# Fitting a Helical Minibinder to a DUF1330 Protein

The site on this bacterial DUF1330 domain-containing protein posed a problem of mixed chemistry. Aromatic and aliphatic side chains lay among charged and polar groups, and a binder had to cover the former without depriving the latter of partners.

Target sequence: MSAYCVFDLLNVTDPEKMEQYRAGVFDNVARHGGKYLTVGGNPAVAEGHWQPNFLVVIEFPSLQQAHDWYDSDDYADLKALSLSGSESNAVFVEGF

Starting sequence of the 64-residue minibinder: SRRFRTMEKQAKQAIKDIKEEFGDKKVVSELQKKVKAAKTEDEMLPAIYDADFAKELMRQARNQ

This is the structural model for those sequences.
């Protein structure tokens, strides 16, 4: 069953770190079987309290592969750049 | 393909926004080269990624 990683980039606190993240993450995700479905997404709030800013959706072949990527040594340096250079919310969801 | 042209239009719009809002000739030139070189949807996807993500990072940096 496919899985979807949904990231909402709320705030950039270190632009140089986030530029390094941007330069590397596309290929990193692709190496782990992920595919970007949207970048930014131009979100339009229909209801509720969530106020997304810049939504990224990445599809993986399974929830396990999404977690394996996120926790991988291969992603670890990029993950550190994102966590130290930005404020984001992220959720992984299983699809069909 | 129509999907390819839609993707190309999205990338070009993000580059146009960067040019109008920031005037960064080097970033614009680099992104335009990637869009021009893309001949397939799979090649255009990273160009869209780069353009839209770069635009957000530049907007965020401006607000600091």
């Amino acid at each position: 069953m496919s899985a979807y990683c949904v990231f909402d980039l709320l705030n950039v606190t270190d632009p140089e770190k986030m530029e390094q993240y941007r330069a590397g993450v596309f290929d990193n995700v692709a190496r782990h079987g992920g595919k970007y479905l949207t970048v930014g997404g131009n979100p339009a709030v229909a209801e509720g309290h969530w106020q997304p800013n810049f939504l990224v959706v990445i599809e993986f072949p399974s929830l396990q592969q999404a977690h394996d990527w996120y926790d991988s040594d291969d992603y670890a340096d990029l993950k550190a750049l994102s966590l130290s250079g930005s404020e984001s919310n992220a959720v992984f969801v299983e699809g069909f | 393909s129509r999907r390819f042209r839609t993707m190309e239009k999205q990338a070009k719009q993000a580059i146009k926004d960067i040019k109008e809002e920031f005037g960064d000739k080097k970033v614009v030139s680099e992104l335009q080269k990637k869009v021009k070189a893309a001949k397939t949807e799979d090649e255009m996807l990273p160009a869209i990624y780069d353009a839209d993500f770069a635009k957000e990072l530049m907007r965020q940096a401006r607000n600091q």

All structures and outcomes described here were computed, and none has been tested in the laboratory.

The starting binder laid its third helix across the site, from target Phe26, past Arg22 and Phe54, to Val12. Each mutant of the binder was built on and compared with the template, meaning the best design up to that point.

## The surface around target Arg22

Asp50Trp was predicted to be very harmful. Binder Asp50 had formed a salt bridge with target Arg22, and with tryptophan in its place the binder could not be reliably positioned. A bulky, neutral indole cannot replace a carboxylate in an ion pair, so the lost bridge was a likely cause.

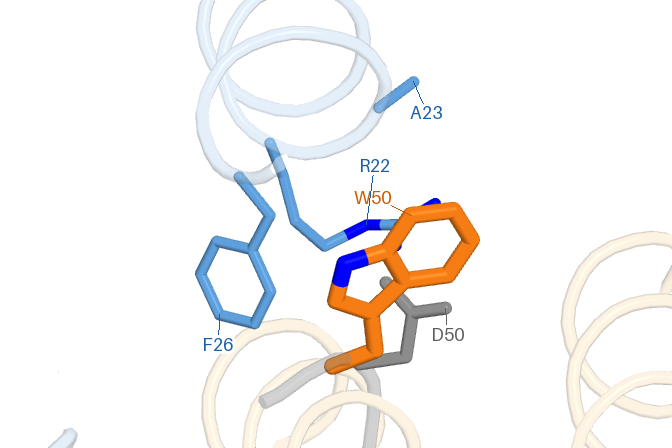
Asp50Trp, with the old side chain in gray, the new one in orange, and target Arg22, Ala23 and Phe26 in blue. Here and below, any dashes link polar atoms that lie close in one sampled model; only those that persist from model to model count as bonds in the text.

Tyr49Met was expected to reduce affinity. Binder Tyr49 had hydrogen-bonded to the backbone of target Arg22 and lain against Arg22, Val25, Phe26, Tyr36 and Val39. Methionine kept the contacts with Phe26, Tyr36 and Val39, but apparently offered nothing to replace the hold on Arg22. The starting design remained the template.

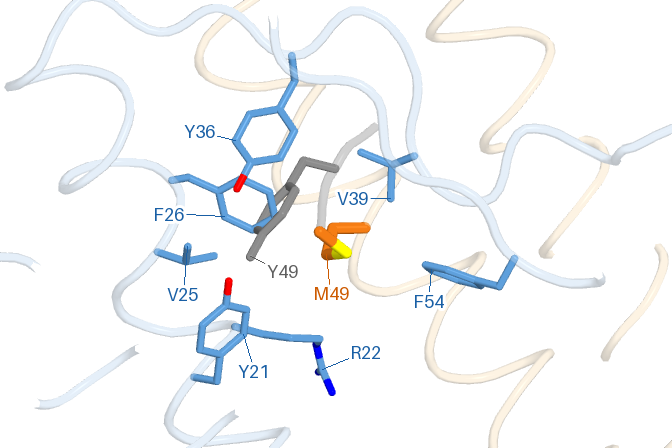
Tyr49Met among target Arg22, Val25, Phe26, Tyr36 and Val39.

## The strands around target Leu9 and Phe54

A large gain in affinity was predicted for Glu56Met, which became the template. The glutamate had hydrogen-bonded to target Asn53 and touched Phe54, whereas methionine rested against both and reached Leu9. This largely hydrophobic patch probably suited a nonpolar side chain better than a charge, which is costly to remove from water.

The whole binder also shifted. Its Arg3 and Gln10 gained hydrogen bonds to the backbones of target Tyr36 and Val39, respectively, and its Lys34 approached the like charge of target Arg22. Binder Tyr49 lost its hydrogen bond and its contacts with target Val25 and Tyr36.

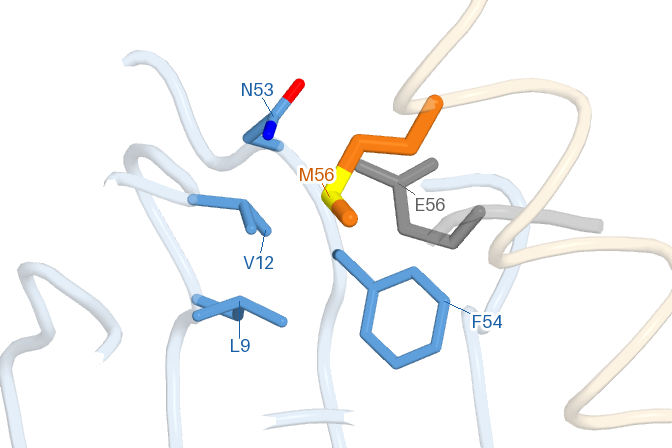
Glu56Met beside target Leu9, Val12, Asn53 and Phe54.

Asp52Glu + Phe53Met was predicted to be helpful, and both mutations were carried forward. Glu52 met target Gly40 and Phe54, as aspartate had in the template. Met53 kept the phenylalanine's contacts with target Val12 and Phe54 but gave up Leu9 and Met18, while binder Met56 exchanged target Asn53 for Asn11. More flexible side chains may have eased the fit, but neither mutation could be credited alone.

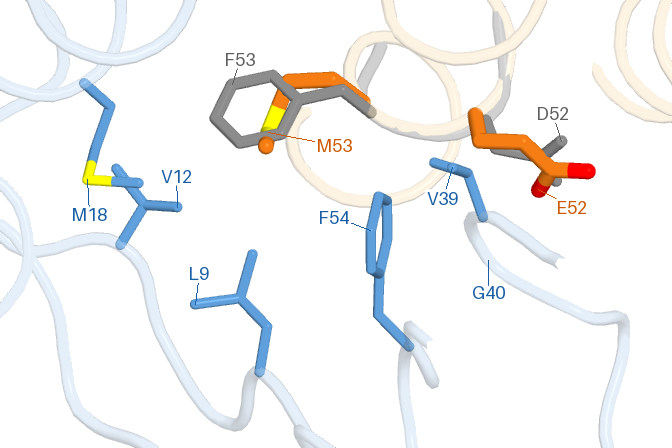
Asp52Glu + Phe53Met with target Leu9, Val12, Met18, Gly40 and Phe54.

## The edge at target Phe26, Lys35 and Tyr36

Arg3Phe was predicted to be harmless, though it brought no gain and was not kept. Arg3, in the binder's first helix, had hydrogen-bonded to the backbone of target Tyr36 while lying against the positively charged Lys35. Phenylalanine made no lasting contact. The loss of a bond and the relief of a repulsion may have cancelled.

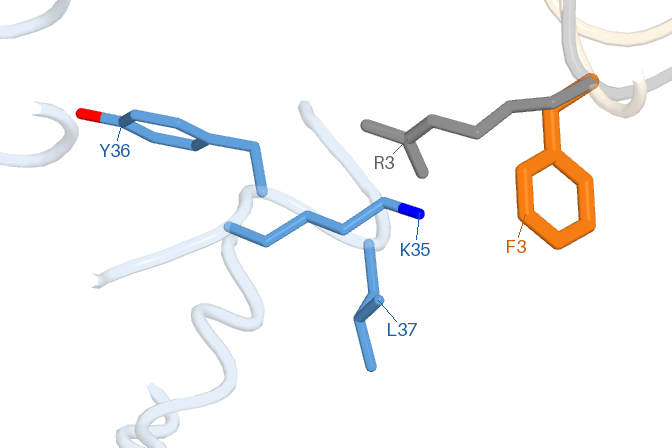
Arg3Phe near target Lys35, Tyr36 and Leu37.

Leu45Tyr + Glu52Asp was expected to reduce affinity sharply. Tyrosine, like leucine, touched target Phe26 and Tyr36, and the shorter acid still touched Gly40 and Phe54. Binder Ile48 even gained contact with target Val39. The contacts therefore did not explain the loss, and this mutant could not apportion it between the mutations.

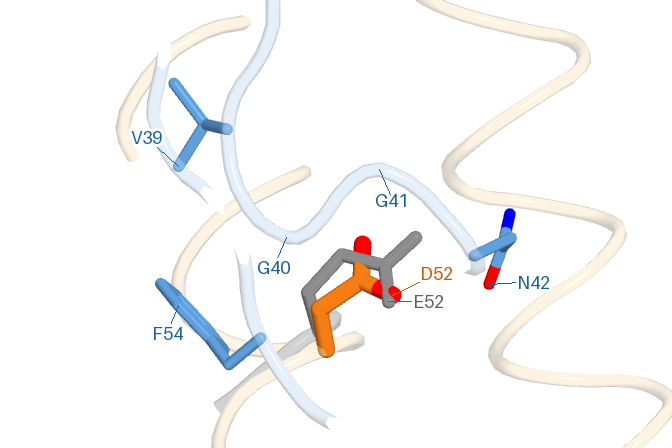
The Glu52Asp mutation with target Val39, Gly40 and Phe54.

Arg3His left the expected affinity about the same. Histidine lost the arginine's hydrogen bond to target Tyr36 and its contact with Lys35, and found no stable partner instead.

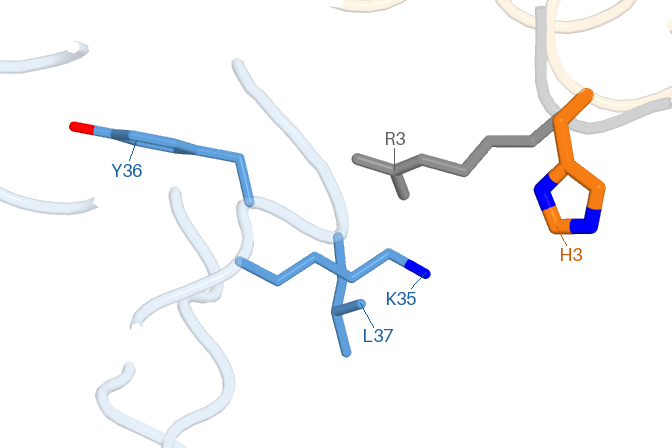
Arg3His alongside target Lys35, Tyr36 and Leu37.

For Arg3Gln, the prediction was also neutral. Although glutamine can donate hydrogen bonds, it did not take over the bond to target Tyr36 or settle anywhere else on the target. The arginine's contacts seemed to be worth little on balance.

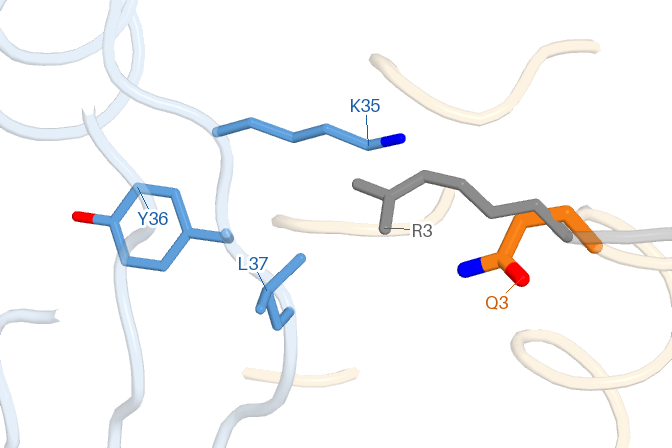
Arg3Gln with target Lys35, Tyr36 and Leu37.

Leu45Phe was predicted to be severely harmful. Leucine had touched both target Phe26 and Tyr36, but phenylalanine reached only Tyr36. Target Val39 also gained contact with binder Ile48 and lost it with binder Tyr49. This single mutation suggested that an aromatic ring fitted poorly at position 45, which could also account for the earlier tyrosine mutant. The template kept its leucine.

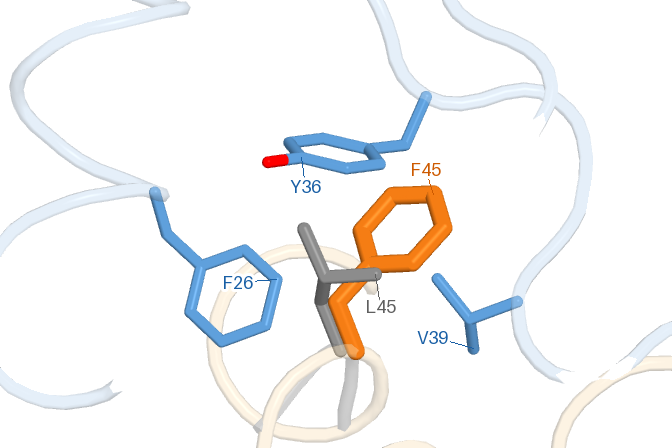
Leu45Phe beside target Phe26, Tyr36 and Val39.

## The stretch from target Arg22 to Val12

Tyr49Asp + Met53Tyr was expected to make little difference to affinity and was not adopted. Asp49 replaced the ring's packing against target Arg22 with a salt bridge and still touched Phe26 and Val39. Tyr53 kept the methionine's contact with target Val12, lost Phe54, and gained Leu9 and Arg22. Either new interaction with Arg22 might have compensated for removing the ring at position 49.

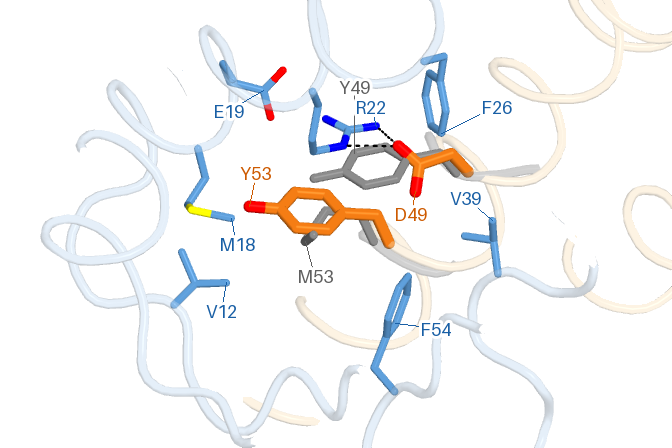
Tyr49Asp + Met53Tyr among target Val12, Arg22, Phe26, Val39 and Phe54.

Met56Val was predicted to be harmless but no better, so methionine stayed. Of the methionine's partners, target Leu9, Asn11 and Phe54, valine retained only Phe54, while binder Gln60 picked up contact with Asn11. The earlier gain at position 56 thus probably owed more to replacing a charge with a nonpolar group than to methionine's length.

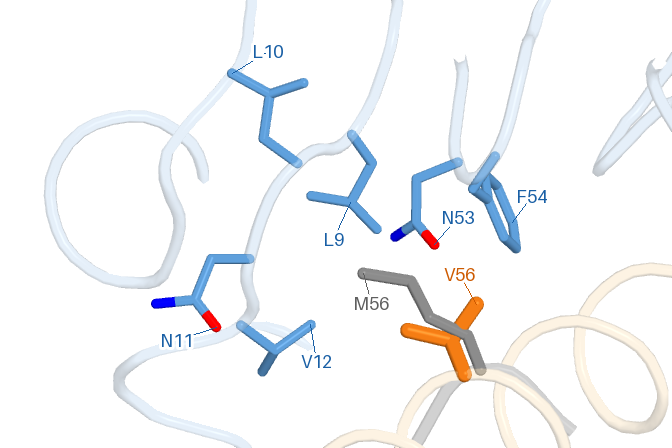
Met56Val near target Leu9, Asn11 and Phe54.

With Arg5Glu + Met53Leu, the predicted affinity hardly moved. Binder position 5 made no persistent contact with the target, whichever charge it carried. Leu53 held on to target Phe54 but not Val12, and binder Gln60 lost its hydrogen bond to the Val12 backbone. The interface appeared to tolerate these losses.

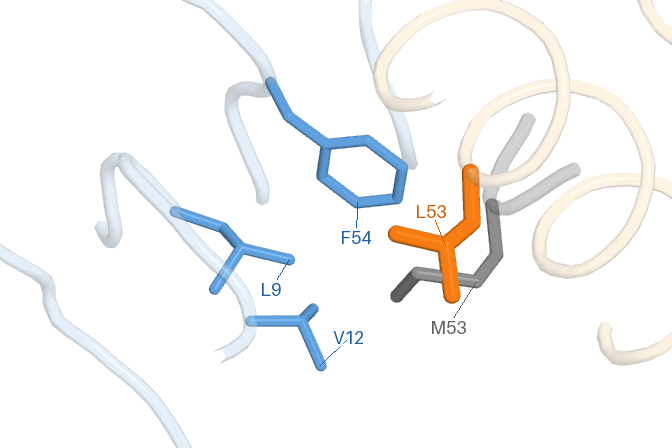
The Met53Leu mutation with target Leu9, Val12 and Phe54.

Asp50Leu + Leu57Glu was expected to reduce affinity greatly. Leu50 only grazed target Arg22, so the salt bridge was gone, and Glu57 set a charge against target Val12 where leucine had been. Binder Gln60 also moved its hydrogen bond from the backbone of target Val12 to that of Leu10. Either mutation could have been costly, although the broken bridge echoed Asp50Trp.

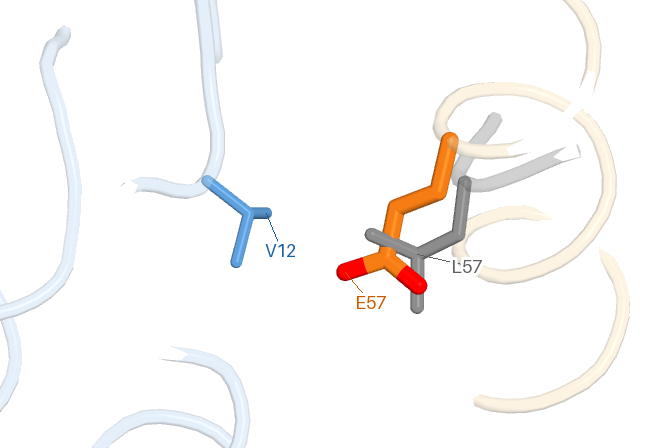
The Leu57Glu mutation next to target Val12.

## The flank from target Lys35 to Val39

Arg3Trp was predicted to be neither helpful nor harmful, and the template stood. The arginine's contacts with target Lys35 and Tyr36 disappeared, and even this large ring found no steady hold, in line with the other substitutions at position 3.

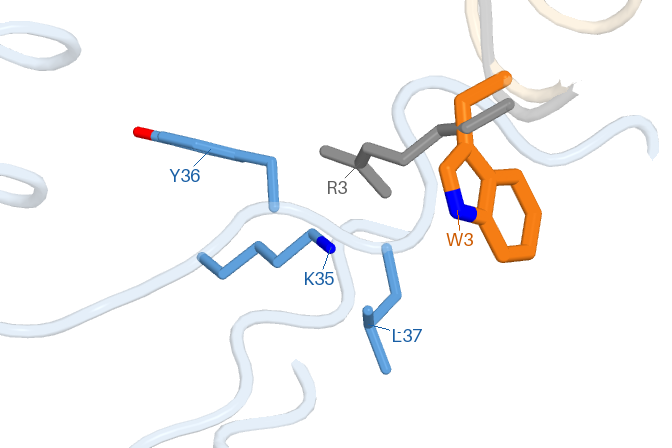
Arg3Trp beside target Lys35, Tyr36 and Leu37.

Ile48Leu was expected to enhance affinity, and this mutant became the template. Both isomers merely brushed target Val39. Binder Gln10 lost its hydrogen bond to the Val39 backbone, and binder Met53 lost contact with target Val12, so the contacts did not explain the gain. Leucine's greater preference for helices may have contributed.

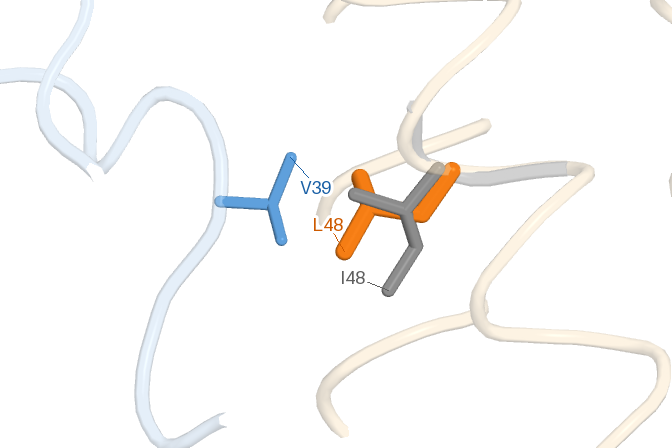
Ile48Leu next to target Val39.

Leu45Tyr + Leu57Lys was predicted to be strongly harmful. The new residues kept the leucines' partners, target Phe26 and Tyr36 for position 45 and target Val12 for position 57, so no lost contact accounted for the result. A poorly fitting ring at 45 would agree with Leu45Phe, and a charge beside the valine may have added to the cost.

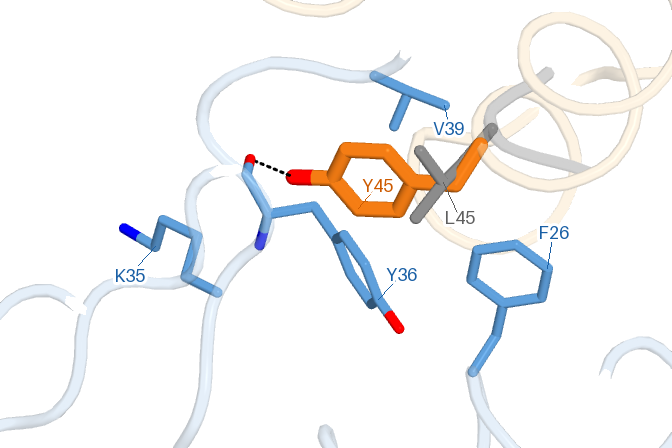
The Leu45Tyr mutation with target Phe26, Lys35, Tyr36 and Val39.

## The interface as a whole

The best design carried Ile48Leu + Asp52Glu + Phe53Met + Glu56Met and was predicted to bind far better than the starting design, with a confidently modelled interface.

Final sequence: SRRFRTMEKQAKQAIKDIKEEFGDKKVVSELQKKVKAAKTEDEMLPALYDAEMAKMLMRQARNQ

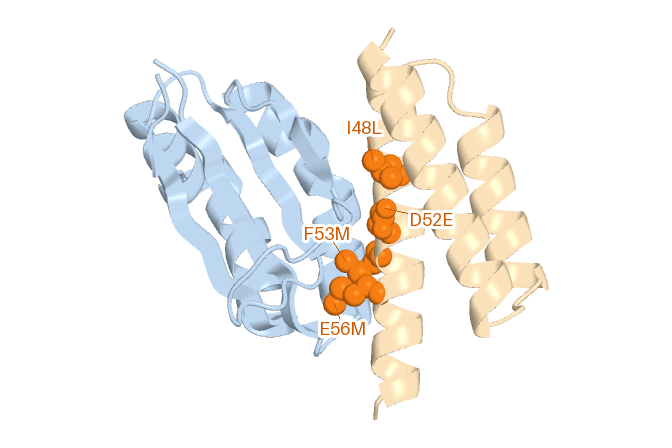
The final complex, with the target in pale blue, the binder in pale orange and the side chains that differ from the start as orange spheres.

The predictions favored an interface carried by the binder's third helix. Its clearest preferences were leucine at 45 against target Phe26 and Tyr36, aspartate at 50 paired with target Arg22, and a nonpolar residue, methionine or valine, at 56 against target Phe54. Leucine was preferred to isoleucine at 48, and glutamate at 52 with methionine at 53 was favored as a pair. Tyrosine served better than methionine at 49, although aspartate was tolerated there alongside tyrosine at 53. Position 53 accepted several uncharged side chains, and position 3 accepted every replacement tried.

The changes to avoid, by the same predictions, were an aromatic ring at 45, a hydrophobic replacement for the acid at 50, and glutamate at 56. Charged residues at 57 appeared only alongside other suspect mutations, so leucine remained the cautious choice against target Val12.